# Designing an antibody against a UPF0033 domain

The target is a UPF0033 domain-containing protein from unclassified Candidatus Rokubacteria, and the sequence here may be just one domain of it. The binding site spans two helical stretches and a neighbouring loop.

Target sequence: MDSPHQVLDCRDELCPGPVIKVAKTLKTLGLNQVLEVHATDPGVVPDMEALAKQTGQQILEVVQEPDRTRILIRRLR

Starting antibody Fv: VH: DVQLKQSGPGLVQPSQSLSITCTVSGFSLSSYRFHWVRQSPGKGLEWLGVIERDGSPSYNAAFISRLTISKDNSKSQVFFKMNSLQANDTGIYYCGRVGVFWGIDYWGQGTSVTVSS VL: DIQMTQTTSSLSASLGDRVTISCRASQDIDDGLNWYQQKPDGTVKLLIYYADDLQSGVPSRFSGSGSGTDYSLTISNLEQEDIATYFCQQAYSFPMTFGGGTKLEIK

Predicted complex (target, then binder):
Amino acid sequence: MDSPHQVLDCRDELCPGPVIKVAKTLKTLGLNQVLEVHATDPGVVPDMEALAKQTGQQILEVVQEPDRTRILIRRLR
Amino acid sequence: DVQLKQSGPGLVQPSQSLSITCTVSGFSLSSYRFHWVRQSPGKGLEWLGVIERDGSPSYNAAFISRLTISKDNSKSQVFFKMNSLQANDTGIYYCGRVGVFWGIDYWGQGTSVTVSS
Amino acid sequence: DIQMTQTTSSLSASLGDRVTISCRASQDIDDGLNWYQQKPDGTVKLLIYYADDLQSGVPSRFSGSGSGTDYSLTISNLEQEDIATYFCQQAYSFPMTFGGGTKLEIK
């Protein structure tokens, strides 16, 4: 259930690119499916949290790794 | 309950500096980015720059040499300073809270700036 | 820089009309487009974000549509308070850029 349906690579992308890309990809998923986002821009985490809140999605996990941040988002709407 | 209130001078002499303070209420300043935009008869709406949640600014390249954006989270204030104003800098200057999709979801009331000789 | 073009600079319509305001980007902006209303007194509001999503508190007679390079704002059942200038803005890449505006007047 927590395994991602799709992985989206936003590493080396600067704002506003990741928000647009993630919003588009979430619309292609089915309800309760999980998108895993990979990012390097430190601003992406608060952006994904705000995106999820505004659009009614769920942040499942934020994992900081040495070379990237991984953000798991479940589509609820 | 979200409000952005702008202050600053309305009349500026050529070559002088413009300073505007945007005071916010109804939310935490540290949680949002802020755009600065202006509106002029010759060029319409122009994006001038943004200040990130952490206080790091980014500027439109056309203004970077004379523009400074900063903030003080403890005072709930965002600061705008532009140097070396000329007649074509006449316009209305706005601060704006940045929403998720990089739009301005709440606008200040605007500061009308006239650069006169 | 991405150029945003609103070909119609002014538009006259009657109360109750349906009006459509167009906005074109110089390149694909992937639905990264916002719409604003500027009232005659200078106050500005966000109407539509991400091409077609209605901002909270905005009447449902406002709607957005389009994709790629071509976008539209539609106002159904035009009311007196809709007298304003309407601007599009791309949020795809820096610098953020705006259309030239479409001024809406009531006949």

Antibody residues carry H: for the heavy chain or L: for the light chain, while target residues have no prefix. Numbering is sequential along each chain. Nothing here is measured in a lab: structures and outcomes alike come from a computer model. Each candidate is compared with the parent sequence, the best design so far.

## The helix from Pro46 to Gln54

The first candidate is H:R53M, in CDR-H2. H:Arg53 rests against the target's Pro46 and forms a salt bridge with Asp47. Assuming the binder acquires this edit, the complex is predicted to be less stable. Methionine keeps the Pro46 contact but cannot pair with the acid. New hydrogen bonds, from H:Arg33 to the Gly43 backbone and from H:Trp102 to Asp47, apparently do not compensate.

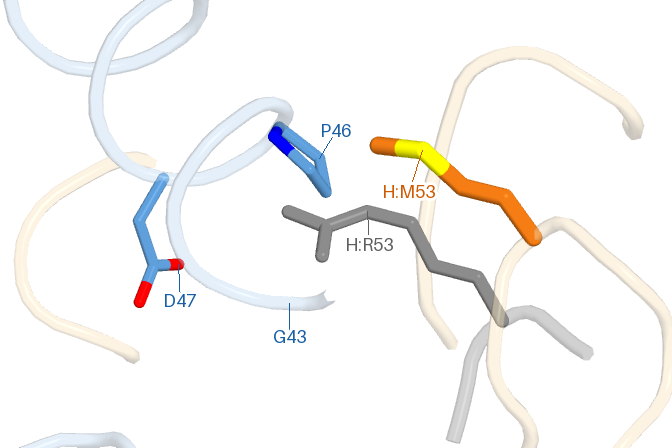
H:R53M beside Gly43, Pro46 and Asp47, with the old side chain gray, the new one orange and target residues blue. These views use one predicted model apiece and draw its polar contacts as dashes; the text goes by what most predictions agree on, which may be fewer bonds.

H:V100K changes a CDR-H3 valine nestled against Ala50, Leu51 and Gln54. There is reason to expect that it makes binding much weaker. The model no longer places the antibody with confidence, perhaps because a long, charged side chain fits poorly on this largely nonpolar patch.

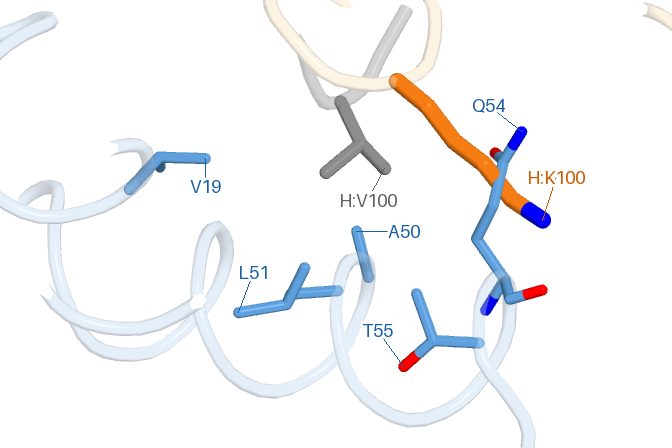
H:V100K laid onto the parent's pose, near Ala50, Leu51 and Gln54.

L:Q55K replaces a CDR-L2 glutamine that only grazes Gln54. This form of the binder is predicted to grip the target less tightly. No reliable binding geometry emerges, and the faint original contact does not explain the loss.

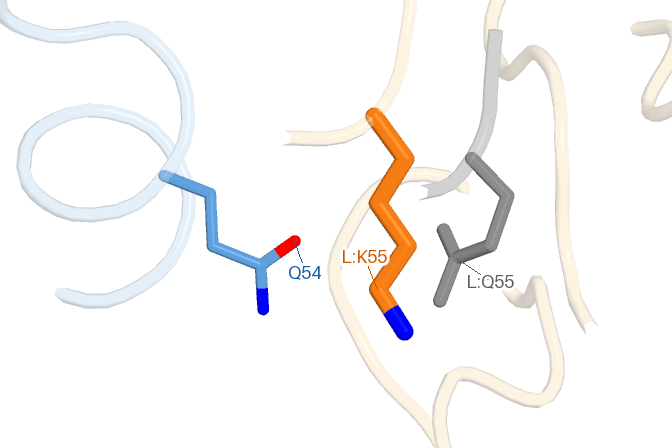
L:Q55K beside the target's Gln54.

H:R53K returns to the arginine on Pro46 and Asp47, this time keeping the positive charge. Per the model, it probably impairs recognition of the target. Lysine merely brushes both residues and makes no salt bridge, suggesting that arginine's reach and broad guanidinium group matter alongside its charge.

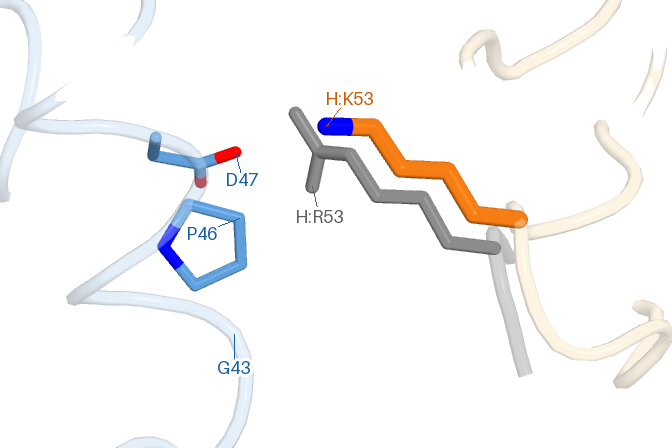
H:R53K with the target's Gly43, Pro46 and Asp47.

## Around Pro16, Asp47 and Gln54

L:M96W alters a CDR-L3 methionine that lies against Pro16. In the prediction, it renders the binder far less potent at binding the target. The bound arrangement becomes uncertain, and a rigid indole may simply be too bulky for space that suits flexible methionine.

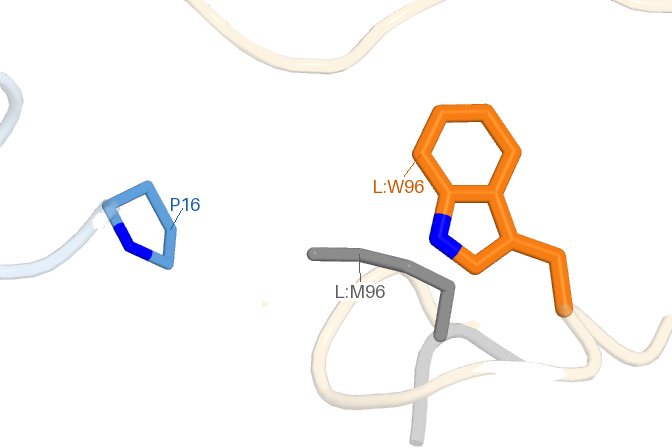
L:M96W next to the target's Pro16.

Consider H:R33F, in CDR-H1, where the arginine makes its own salt bridge to Asp47. Relative to the parent sequence, predicted affinity is sharply lowered. The model finds no convincing complex, plausibly because phenylalanine offers the acid neither a charge nor a hydrogen bond.

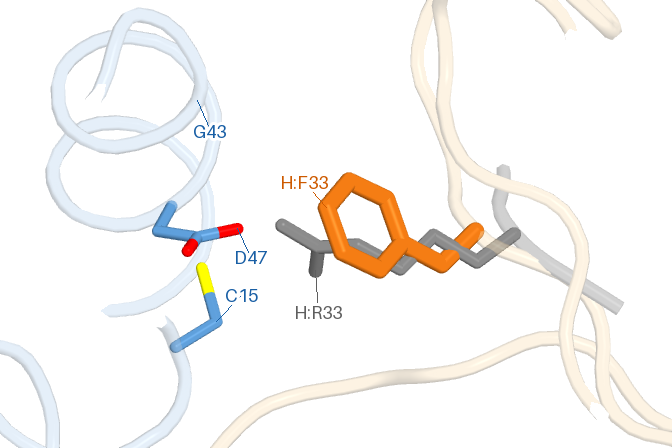
H:R33F among the target's Cys15, Gly43 and Asp47.

The next candidate combines L:Y49L and L:Y92Q. The framework residue L:Tyr49 leans on Gln54 and hydrogen-bonds to it, while L:Tyr92 in CDR-L3 skims Pro16. With both edits, the modelled complex is about as stable as before, so neither is kept. Leucine still touches Gln54, and L:Gln92 lightly meets Pro16 and Ile20. L:Gln55 now hydrogen-bonds to Gln54, which may offset the bond lost with the tyrosine.

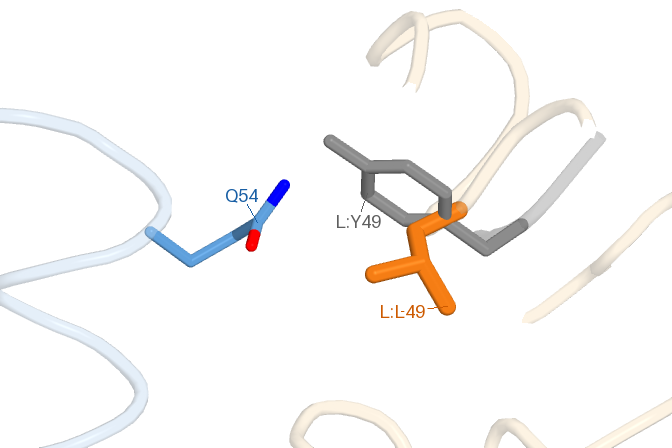
L:Y49L beside the target's Gln54.

H:R53V puts a short, branched side chain in place of the arginine on Pro46 and Asp47. We can expect this to make binding weaker. Valine hardly reaches Pro46, and the salt bridge is gone. Methionine, lysine and valine all lose that bridge, making it the likely common cause.

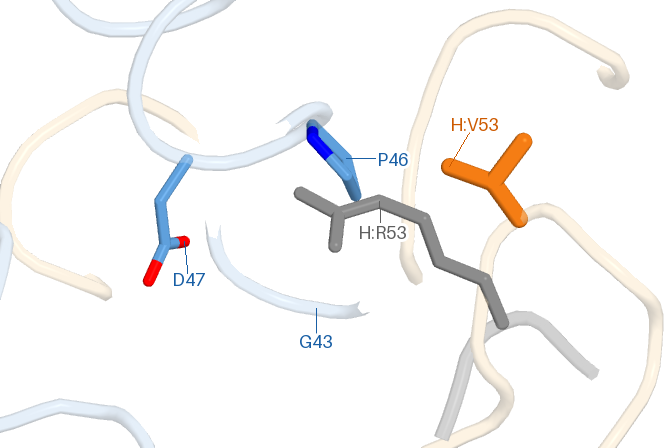
H:R53V near the target's Gly43, Pro46 and Asp47.

## CDR-H3 and its neighbours

H:W102L edits the CDR-H3 tryptophan that covers Cys15 and Pro16. The leucine form is computed to hold the target less tightly. It still touches both residues, but L:Met96 loses Pro16, while L:Asp53 gains a salt bridge to Lys27. The target loop may prefer a flat aromatic face, a common partner for proline.

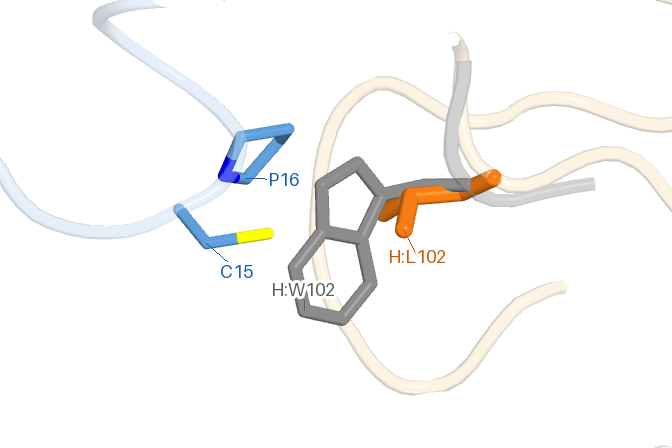
H:W102L against the target's Cys15 and Pro16.

H:W102F swaps the same tryptophan on Cys15 and Pro16 for phenylalanine. Per the model, this probably enhances recognition of the target. Phenylalanine keeps both contacts and adds Val19, so the smaller ring seems to settle more snugly while remaining aromatic. The edit joins the parent sequence.

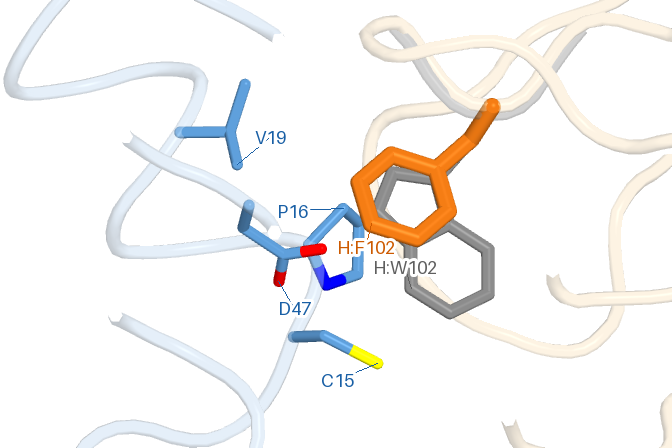
H:W102F with the target's Cys15, Pro16, Val19 and Asp47.

H:F101T arrives together with L:Q55H. In the new parent, H:Phe101 sits among Val19, Ala23, Leu51 and Thr55, spanning both helices, while L:Gln55 grazes Gln54. The pair is predicted to render the binder far less potent at binding. Neither new residue keeps a steady contact, and the light chain's contacts around Lys24 rearrange. Losing the large ring is the likelier cause, though this candidate cannot separate the edits.

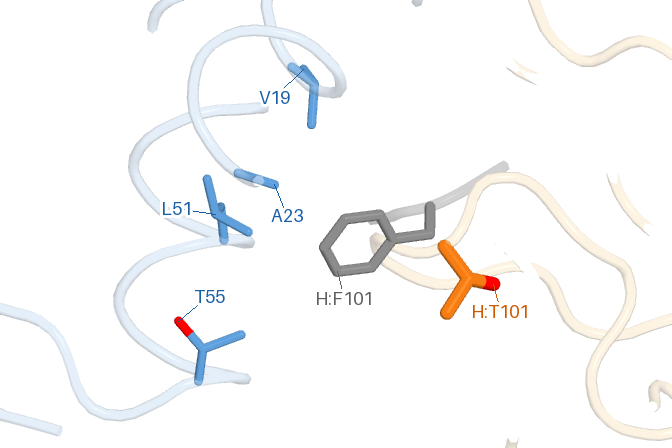
H:F101T among the target's Val19, Ala23, Leu51 and Thr55.

Consider H:E52R, which reverses the charge of a CDR-H2 residue just within reach of Cys15. Relative to the parent sequence, computed affinity is essentially neither raised nor lowered, and the edit is dropped. The arginine finds no lasting partner on the target, suggesting a peripheral position.

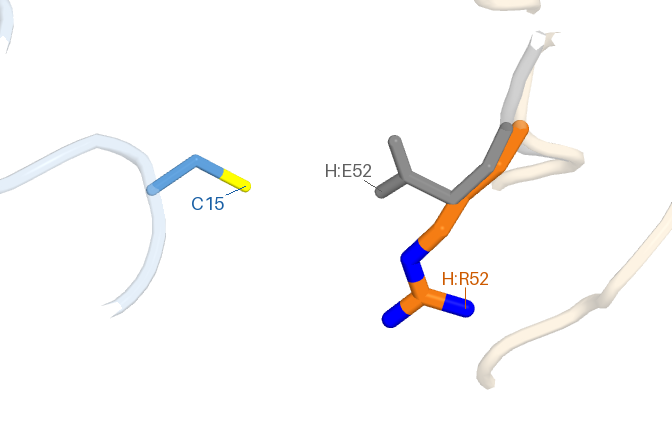
H:E52R near the target's Cys15.

H:R33Y and L:Y92E together replace an arginine paired with Asp47 and a tyrosine that brushes Pro16 and Ile20. Assuming the binder acquires both, the complex is expected to be much less stable. The model cannot settle on a placement. Both edits may contribute, but the result echoes H:R33F, which removes the same salt bridge.

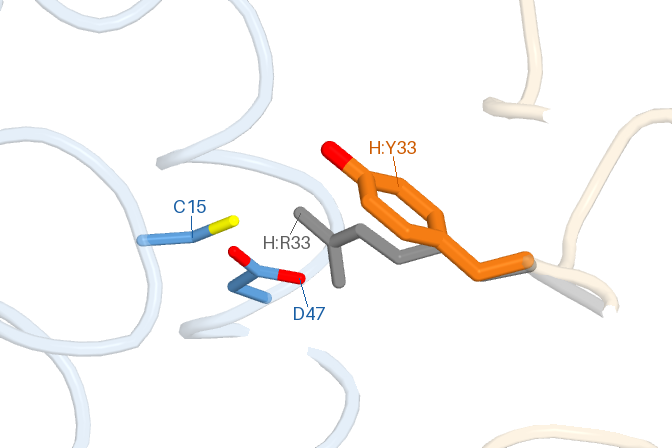
H:R33Y laid onto the parent's pose, near Cys15 and Asp47.

H:F101M changes only the ring amid Val19, Ala23, Leu51 and Thr55. There is reason to expect much weaker binding. Methionine touches Val19, Ile20 and Ala23 on one helix but lets go of Leu51 and Thr55 on the other. Hydrophobicity alone seems insufficient here, and the ring's breadth probably lets it engage both helices.

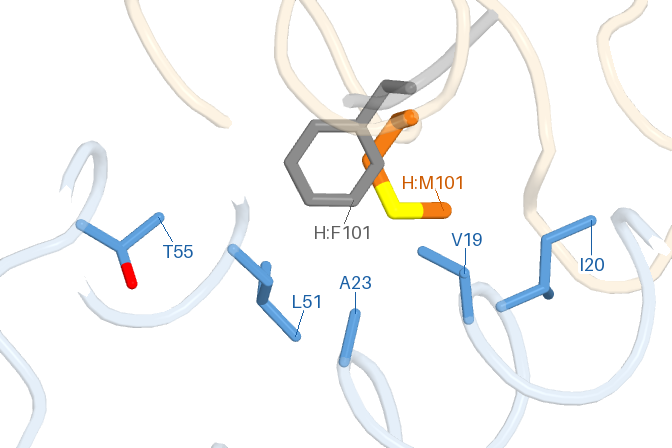
H:F101M with the target's Val19, Ile20, Ala23, Leu51 and Thr55.

## The light chain along Cys15 to Lys24

L:S93I changes a CDR-L3 serine at the fringe of Pro16. This form is predicted to grip the target about as tightly as the parent, and it is not carried forward. Isoleucine also only skims Pro16, so its extra nonpolar surface probably goes unused.

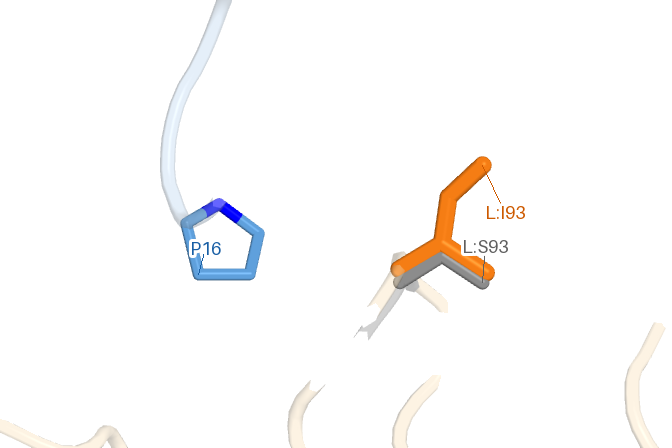
L:S93I beside the target's Pro16.

Another candidate pairs L:D30Y with L:Y92L. L:Asp30 in CDR-L1 forms a salt bridge with Lys24, and L:Tyr92 lightly touches Pro16 and Ile20. Per the model, the pair probably enhances recognition, and both edits enter the parent sequence.

L:Tyr30 now lies along Lys21 and Lys24. L:Leu92 presses against Ile20 and Lys21, and its backbone hydrogen-bonds to that of Gly17. Nearby, L:Asp31 and L:Tyr50 gain contacts, although the heavy chain loses packing against Pro46 and Val19. Lysines have long hydrocarbon stems, and broader packing along this helix may outweigh the lost salt bridge. Neither edit can be credited alone.

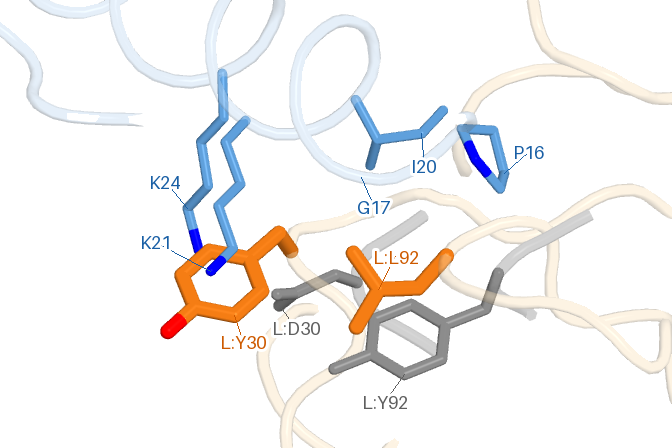
L:D30Y and L:Y92L with the target's Pro16, Gly17, Ile20, Lys21 and Lys24.

L:F94Y adds a hydroxyl to a CDR-L3 ring resting on Cys15 and Pro16. In the prediction, it renders the binder more potent at binding the target, and it is kept. Tyrosine touches the same residues, so the contacts do not explain the gain.

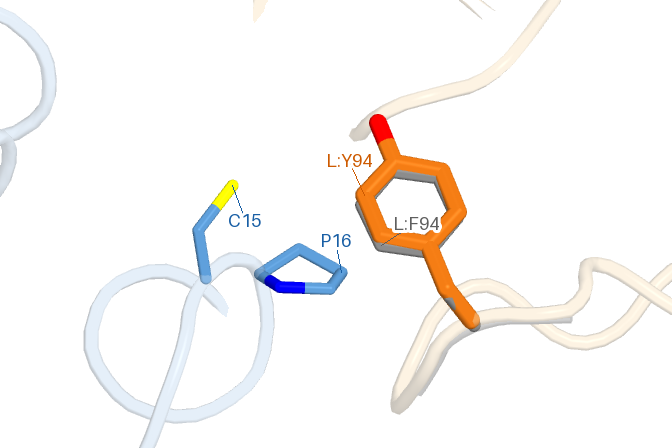
L:F94Y against the target's Cys15 and Pro16.

## The whole interface

The best design carries H:W102F, L:D30Y, L:Y92L and L:F94Y. It is predicted to bind far better than the starting antibody, with a confidently modelled interface.

Final sequence: VH: DVQLKQSGPGLVQPSQSLSITCTVSGFSLSSYRFHWVRQSPGKGLEWLGVIERDGSPSYNAAFISRLTISKDNSKSQVFFKMNSLQANDTGIYYCGRVGVFFGIDYWGQGTSVTVSS VL: DIQMTQTTSSLSASLGDRVTISCRASQDIYDGLNWYQQKPDGTVKLLIYYADDLQSGVPSRFSGSGSGTDYSLTISNLEQEDIATYFCQQALSYPMTFGGGTKLEIK

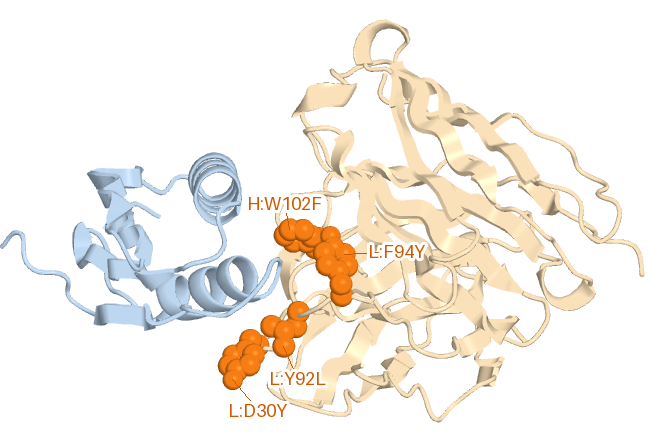
The final complex, with the target pale blue, the binder pale orange and side chains that differ from the start as orange spheres.

The predictions favor arginines at H:33 and H:53, both paired with Asp47. Beside them, they favor compact, nonpolar H:Val100 against Ala50 and Leu51, and the ring of H:Phe101 spanning the helices. Over Cys15 and Pro16, the preferred partners are aromatic H:Phe102 and L:Tyr94, with flexible L:Met96 on the proline. Along Ile20 to Lys24, they favor L:Tyr30 and L:Leu92 together, alongside the unedited L:Tyr50.

The largest predicted losses argue against an aromatic ring at H:33, lysine at H:100, giving up the ring at H:101, or tryptophan at L:96. Replacing H:Arg53, even with lysine, is also disfavored, as are leucine at H:102 and lysine at L:55.